Binder design against the Streptomyces regulator WhiB

The target is the transcriptional regulator WhiB from Streptomyces, and the sequence used may be one domain of it. The binder is a 68-residue miniprotein.

Target sequence: MTTTLHDLIATTPGLLCATTDPALWFSDYQADRVTAAALCHDCPLLLACRTYGLQTRQEWGVWGGLDLTAVETYCGTERGYLIHTRNGEIACEPCREVHAVVVGERRRRQLEVEHAKGGSPRGYGIHLRMGEDACEACLGAQAAKSAACRARAQQRRERPRVLSVAPDPAEPGSGAPAGVQSLAIAS

Starting binder: MKELELESRRGSLINVKVEDGKIVVKYVSDGEPIVKEFEPNSYFLQMFLLAQFSKEKVEKVEEFIKEA

Computed backbone of the complex, before any changes:
Amino acid sequence: MTTTLHDLIATTPGLLCATTDPALWFSDYQADRVTAAALCHDCPLLLACRTYGLQTRQEWGVWGGLDLTAVETYCGTERGYLIHTRNGEIACEPCREVHAVVVGERRRRQLEVEHAKGGSPRGYGIHLRMGEDACEACLGAQAAKSAACRARAQQRRERPRVLSVAPDPAEPGSGAPAGVQSLAIAS
Amino acid sequence: MKELELESRRGSLINVKVEDGKIVVKYVSDGEPIVKEFEPNSYFLQMFLLAQFSKEKVEKVEEFIKEA
């Protein structure tokens, strides 16, 4: 005649894990599991819960004040990288390798968007963050942006501060394909 | 829908079924087939699911149970 943990839980009112957020006991965040384990200290079912966790070989969560979480089950995945980081740990080598691939793939997709625009200052920055030379289109877009910024700064120094209502001749207003200025702003 | 099968945190397949007002869970552990029965809305079922699945998958199982 063996009383199960299920039977004990069903007949024991006021268990903190049942009356708070049970996801705290099973959180990806180690700090949450430390908190949950502390809450188990005064649980009337502490030994029964711990025994169940050990005998059934639970590999995740806090059972009877004991954190049985096997974070290494996620190693070699982006989720494993995030778990290490959120726990304040240096990610293991397999997790770091996967994370680098994920970041690289994201950056290449971002470059495809910028290259579809004919290159951009944003694309120039992405090339640099990937540790590669910028393509001609993105380099040209960055150079055009820098030149436009210098030209505007020079124009401000050379003009009186009194506001002129004369139209700016550099802005005819049409969507001309000479939108090099637009590419310099593309971000 | 008579059953739901999801991959656990460890990569094993866990089958969930609603039969005769009970939640029936089937899986393999160390080569042994395991069958567990739970009452609907059991806190013990919730603990079991949270131990086996990410929260996202637990929500899928809970939605399946409500719809069955």

The site is largely helical. It includes a nonpolar surface formed by target Leu5, Ile9, Pro22, Phe26, Tyr52 and Trp63, and loops that carry Asp21, Asp28, Arg57, Glu59 and Trp60. All structures and binding effects described here are computed predictions, not laboratory measurements. Each candidate is made from the best design so far, called the reference, and is compared with it.

1. R9M/A51V changes binder Arg9, a loop residue lying against target Trp60 and Tyr74, and binder Ala51, in the first helix against target Phe26 and Trp63. If these mutations were made, binding would probably be compromised. The candidate has no reliable docking geometry, so the loss of charge and the added bulk cannot be told apart as causes.

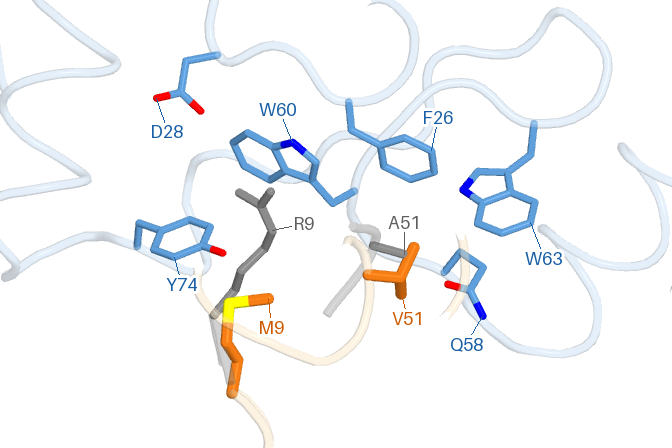
R9M/A51V near target Phe26, Trp60, Trp63 and Tyr74, with old side chains gray, new ones orange and target residues blue. The close-ups each come from a single predicted structure, whose polar contacts are dashed; the discussion ignores those that don't recur across predictions.

2. A51K alone replaces the alanine facing target Phe26 and Trp63. Introduce it and what you get is a predicted decline in binding. The binder cannot be placed with confidence, plausibly because a long, charged side chain fits poorly where a methyl group meets aromatic rings.

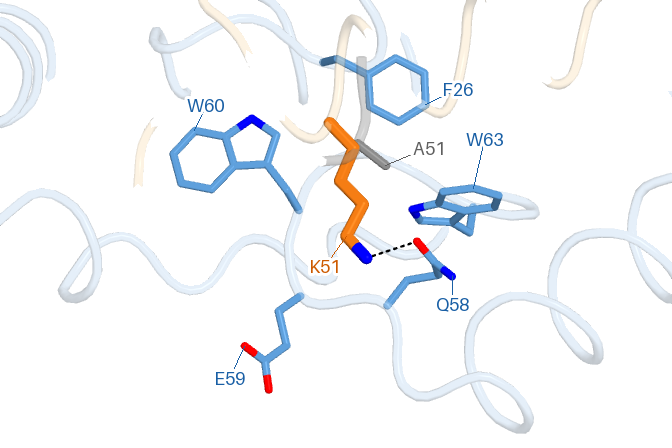
A51K beside target Phe26, Trp60 and Trp63.

3. F44Y/L50W alters two residues of the binder's first helix: Phe44, which touches target Leu5, His6, Ile9 and Tyr52, and Leu50, which touches target Pro22 and Phe26. The predicted outcome is a destabilized complex. No dependable pose emerges, and either the added hydroxyl or the large indole could disturb the nonpolar packing.

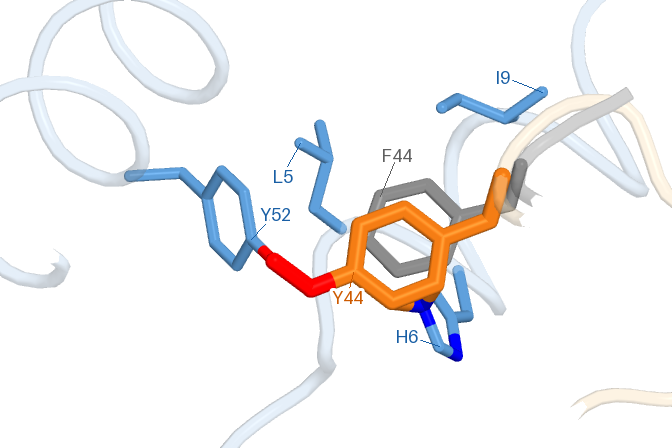
F44Y among target Leu5, His6, Ile9 and Tyr52.

4. R10S/F44Y pairs the same tyrosine with a mutation of binder Arg10, a loop residue salt-bridged to target Glu59. With both in place, binding would probably suffer. The placement is again uncertain. Tyrosine at binder position 44 is now suspect, although removing the salt bridge could also account for the result.

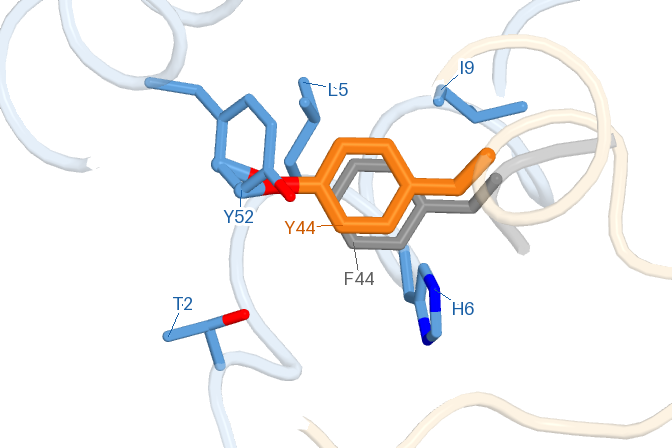
F44Y with target Thr2, Leu5, His6, Ile9 and Tyr52.

5. R9H/Y43R replaces binder Arg9, next to target Trp60 and Tyr74, and the helix residue Tyr43, which rests on target Ile9, Cys17, Ala18 and Pro22 and hydrogen-bonds to the Cys17 backbone. Introduce the pair and predicted binding declines. No trustworthy pose is available, but histidine may lack the reach needed at one site, and arginine may be too polar for the other.

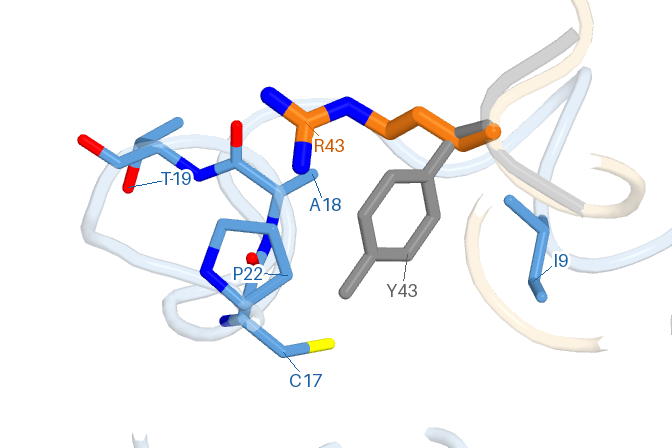
Y43R laid onto the reference pose, near target Ile9, Cys17, Ala18 and Pro22.

6. Q46M/Q52E changes two glutamines of the binder helix that only graze target Pro22 and Gln58, respectively. The computed outcome is a less stable complex. The new contacts cannot be read reliably, and the faint original ones do not explain the loss.

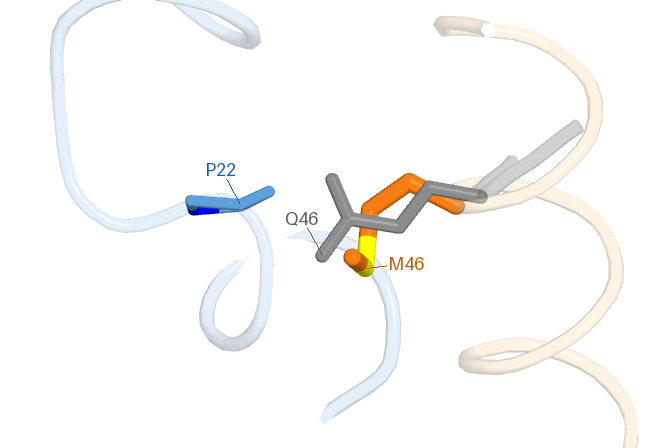
Q46M next to target Pro22.

7. R9M alone removes the binder arginine lying on target Trp60 and Tyr74. If it were made, binding would probably be compromised. The pose is unresolved, but the result suggests that a long nonpolar chain cannot stand in for the charged guanidinium group.

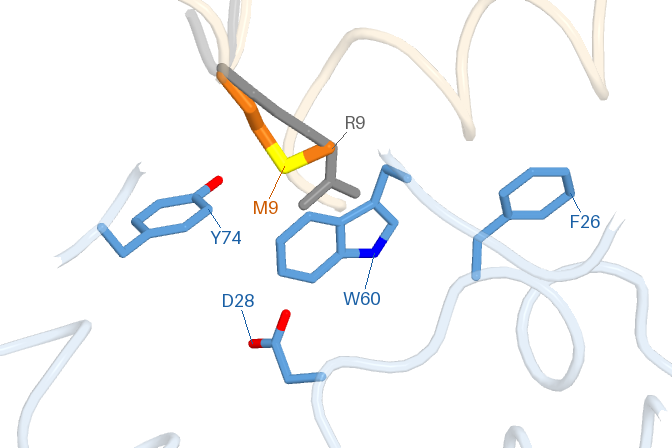
R9M laid onto the reference pose, near target Phe26, Asp28, Trp60 and Tyr74.

8. Q52Y/S54I enlarges binder Gln52 in the helix and Ser54 in the following loop, which just brush target Gln58 and Arg79, respectively. Introduce both and you get weaker predicted binding. There is no convincing docked arrangement, and such marginal starting contacts leave the cause open.

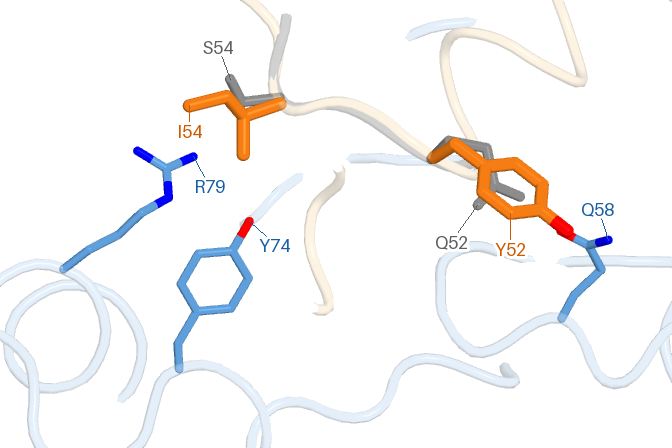
Q52Y/S54I laid onto the reference pose, near target Gln58, Tyr74 and Arg79.

9. Q46R puts a positive charge where binder Gln46 grazes target Pro22. The predicted outcome leaves the complex about as stable as before, so the starting design remains the reference. Binder Arg46 forms a salt bridge with target Asp21 and lies against Pro22, while binder Met47 loses contact with target Ile9. The gains and the loss may cancel.

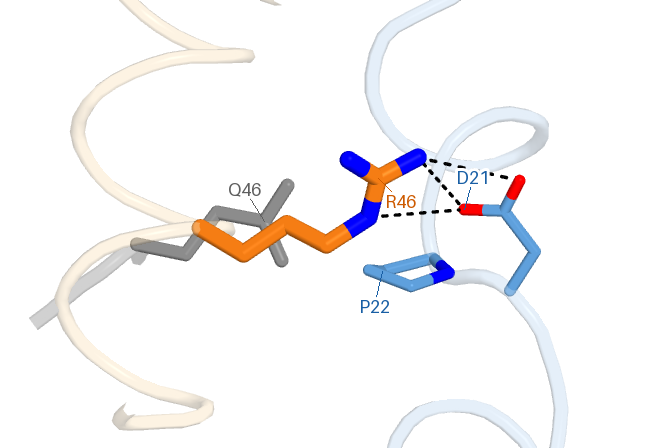
Q46R with target Asp21 and Pro22.

10. I34Q/F44L changes binder Ile34, a strand residue without steady target contact, and Phe44, which sits among target Leu5, His6, Ile9 and Tyr52. With these mutations, binding would probably be greatly improved, and the candidate becomes the reference. Leu44 keeps the same partners and Gln34 stays off the interface. Binder Glu39, Met47 and Phe48 gain contacts with target His6, Phe26 and Gln58, respectively, while Met47 leaves target Ile9. The smaller leucine may let the helix settle better, although neither mutation is tested alone.

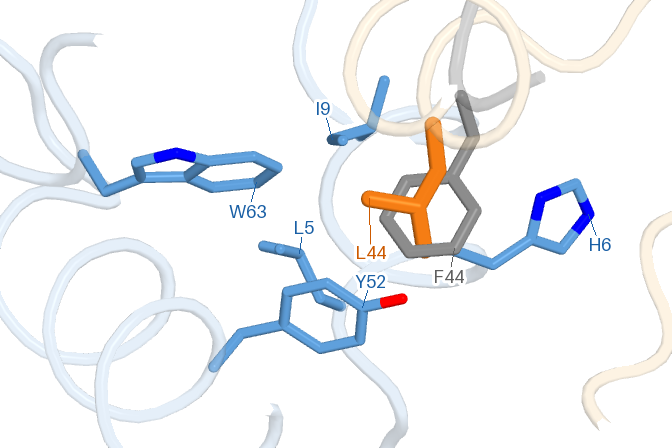
F44L among target Leu5, His6, Ile9, Tyr52 and Trp63.

11. Y43H replaces binder Tyr43, which covers target Ile9, Cys17, Ala18 and Pro22 and now hydrogen-bonds to the backbones of both Cys17 and Ala18. Introduce it and you get a predicted improvement in binding, which is carried forward. His43 keeps the packing without those hydrogen bonds, and binder Gln46 closes onto target Pro22. A more compact ring seems to fit this patch better.

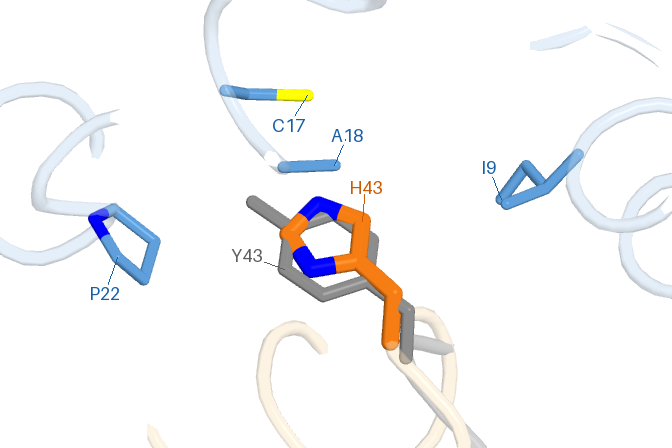
Y43H against target Ile9, Cys17, Ala18 and Pro22.

12. R9E reverses the charge of binder Arg9, which in this reference pairs with target Asp28, lies on Trp60 and hydrogen-bonds to Tyr74. The modelled outcome is a strongly destabilized complex. Glu9 touches target Tyr74 and Arg79 instead, and packing is lost between binder Arg10 and target Glu59 and between binder His43 and target Pro22. An acid is probably unwelcome near target Asp28, in keeping with the other candidates that give up this arginine.

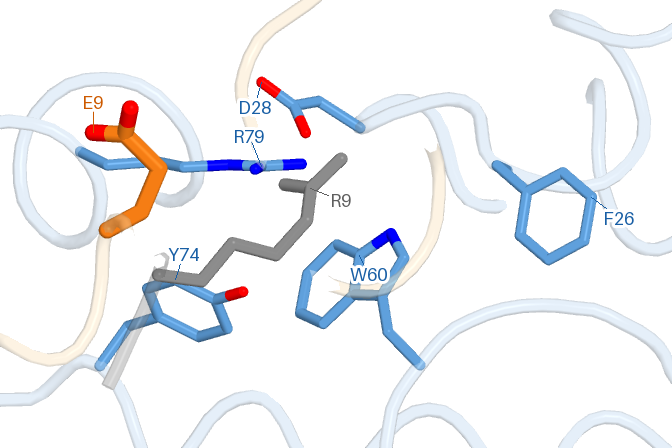
R9E near target Asp28, Trp60, Tyr74 and Arg79.

13. E39I/L44M changes the binder's loop residue Glu39, on target His6, and its Leu44, on target Leu5, His6 and Tyr52. If both were made, binding would probably weaken. The new residues keep those partners, but binder Arg9 loses its bridge to target Asp28, and binder Arg10 and His43 lose packing with target Glu59 and Pro22. This suggests a shift in seating, which either mutation could cause.

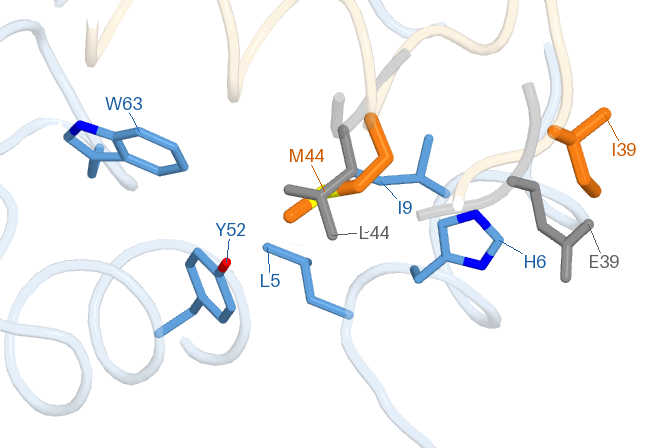
E39I/L44M near target Leu5, His6, Ile9 and Tyr52.

14. D30N/H43A neutralizes binder Asp30, a loop residue salt-bridged to target Arg57, and removes the ring covering target Ile9, Cys17, Ala18 and Pro22. Introduce them and predicted binding falls steeply. Asn30 only skims target Arg57 and Glu59, and Ala43 hardly reaches target Ile9 and Ala18. Binder Gln46 leaves target Pro22, though binder Lys36 gains target Thr56. Both the missing bridge and the missing ring may contribute.

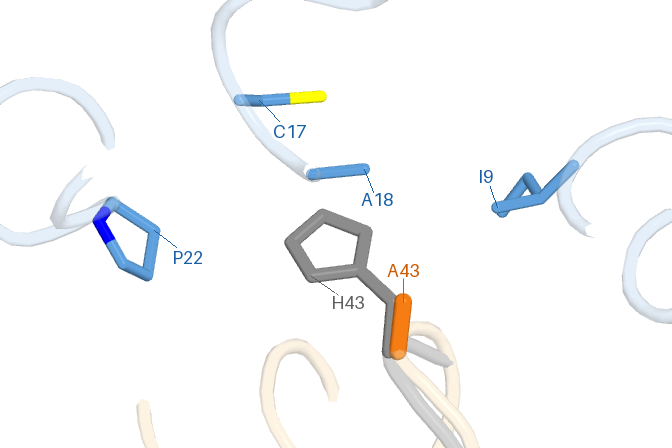
H43A facing target Ile9, Cys17, Ala18 and Pro22.

15. Q46F/A51V enlarges binder Gln46, on target Pro22, and binder Ala51, on target Phe26. The expected outcome is a far less stable complex. No credible pose is found. Crowding at position 51 would agree with candidates 1 and 2, but the phenylalanine may share the blame.

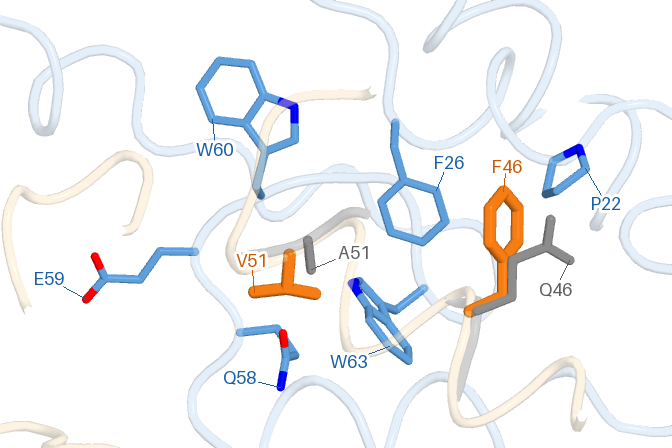
Q46F/A51V laid onto the reference pose, near target Pro22, Phe26 and Trp63.

16. E39R/L50I reverses the charge of binder Glu39, beside target His6, and reshapes binder Leu50, on target Pro22 and Phe26. With this pair, binding would probably be severely compromised. The docking is too uncertain to interpret. Arginine may sit badly by the histidine, or the β-branched isoleucine may pack poorly from the helix.

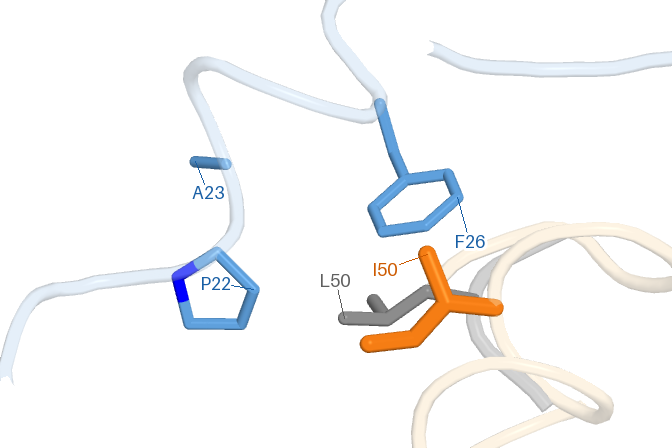
L50I beside target Pro22, Ala23 and Phe26.

17. K26R/Q46R changes binder Lys26, a strand residue with no consistent target contact, and binder Gln46, on target Pro22. Introduce both and predicted binding improves, making this the new reference. Arg26 remains off the interface, while Arg46 keeps target Pro22 and adds a salt bridge to Asp21. Binder His43 also gains a hydrogen bond to the target Cys17 backbone. The bridge is a plausible cause, but Q46R alone makes little difference in candidate 9, so the intervening mutations or K26R may matter.

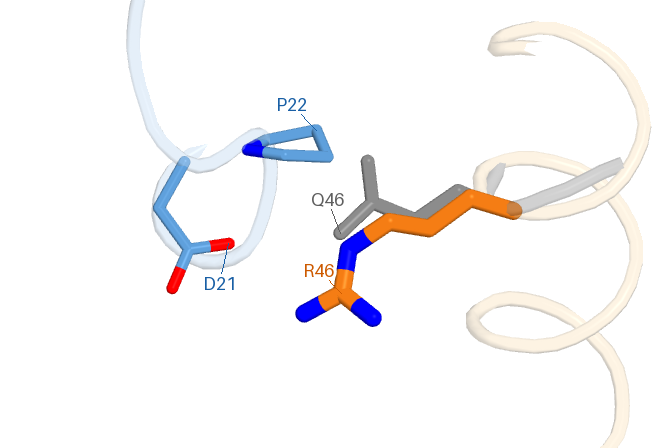
Q46R beside target Asp21 and Pro22.

18. D30R/F48V reverses the charge of binder Asp30, paired with target Arg57, and shrinks the helix residue Phe48, on target Gln58. The predicted outcome is a destabilized complex. Arg30 touches target Glu59 and makes a backbone hydrogen bond with it, but lies close to the like-charged Arg57, and Val48 makes only glancing contacts. Binder Arg10, Tyr27 and Ser29 gain hydrogen bonds to the target backbone, while binder His43 loses packing with target Cys17 and binder Gln52 loses a hydrogen bond to target Gln58. Repulsion and lost packing probably outweigh the new bonds.

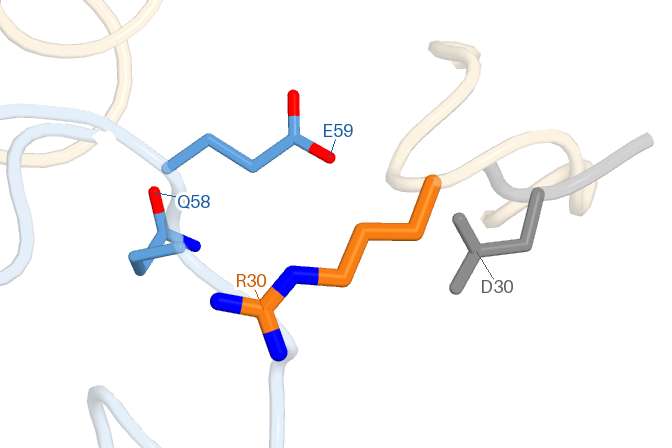
D30R near target Gln58 and Glu59, with the reference binder laid onto the new pose.

The best design is candidate 17, which carries K26R/I34Q/Y43H/F44L/Q46R. Its interface is modelled with confidence, and it is predicted to bind far better than the starting design.

Final binder: MKELELESRRGSLINVKVEDGKIVVRYVSDGEPQVKEFEPNSHLLRMFLLAQFSKEKVEKVEEFIKEA

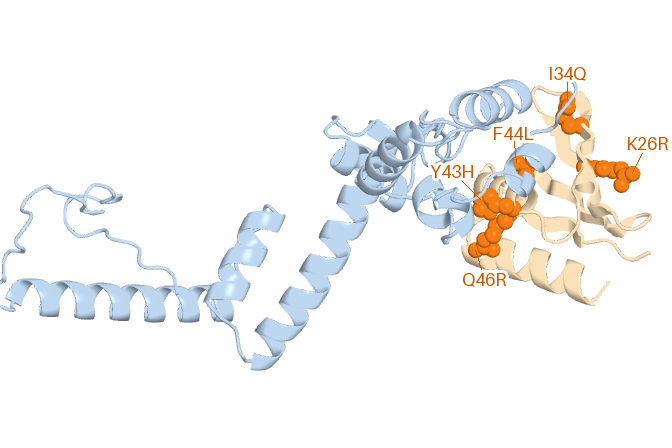
The final complex, with the target pale blue, the binder pale orange and side chains that differ from the start shown as orange spheres.

The predictions favor a binder helix that lays modestly sized side chains on the target's nonpolar surface. That means leucine at 44 against target Leu5, His6, Ile9 and Tyr52, and histidine at 43 over target Ile9, Cys17, Ala18 and Pro22. Binder Met47, Leu50 and the small Ala51 gather around target Phe26, while binder Phe48 and Gln52 meet target Gln58.

Around this core they favor complementary charges: binder Arg9 with target Asp28, Arg10 with target Glu59, Asp30 with target Arg57, and Arg46 and Lys55 with target Asp21. Single mutations argue most directly against replacing binder Arg9 or putting lysine at 51. Paired mutations argue, less conclusively, against tyrosine or methionine at 44, valine at 51, alanine or arginine at 43, and replacing binder Asp30, Glu39, Phe48 or Leu50.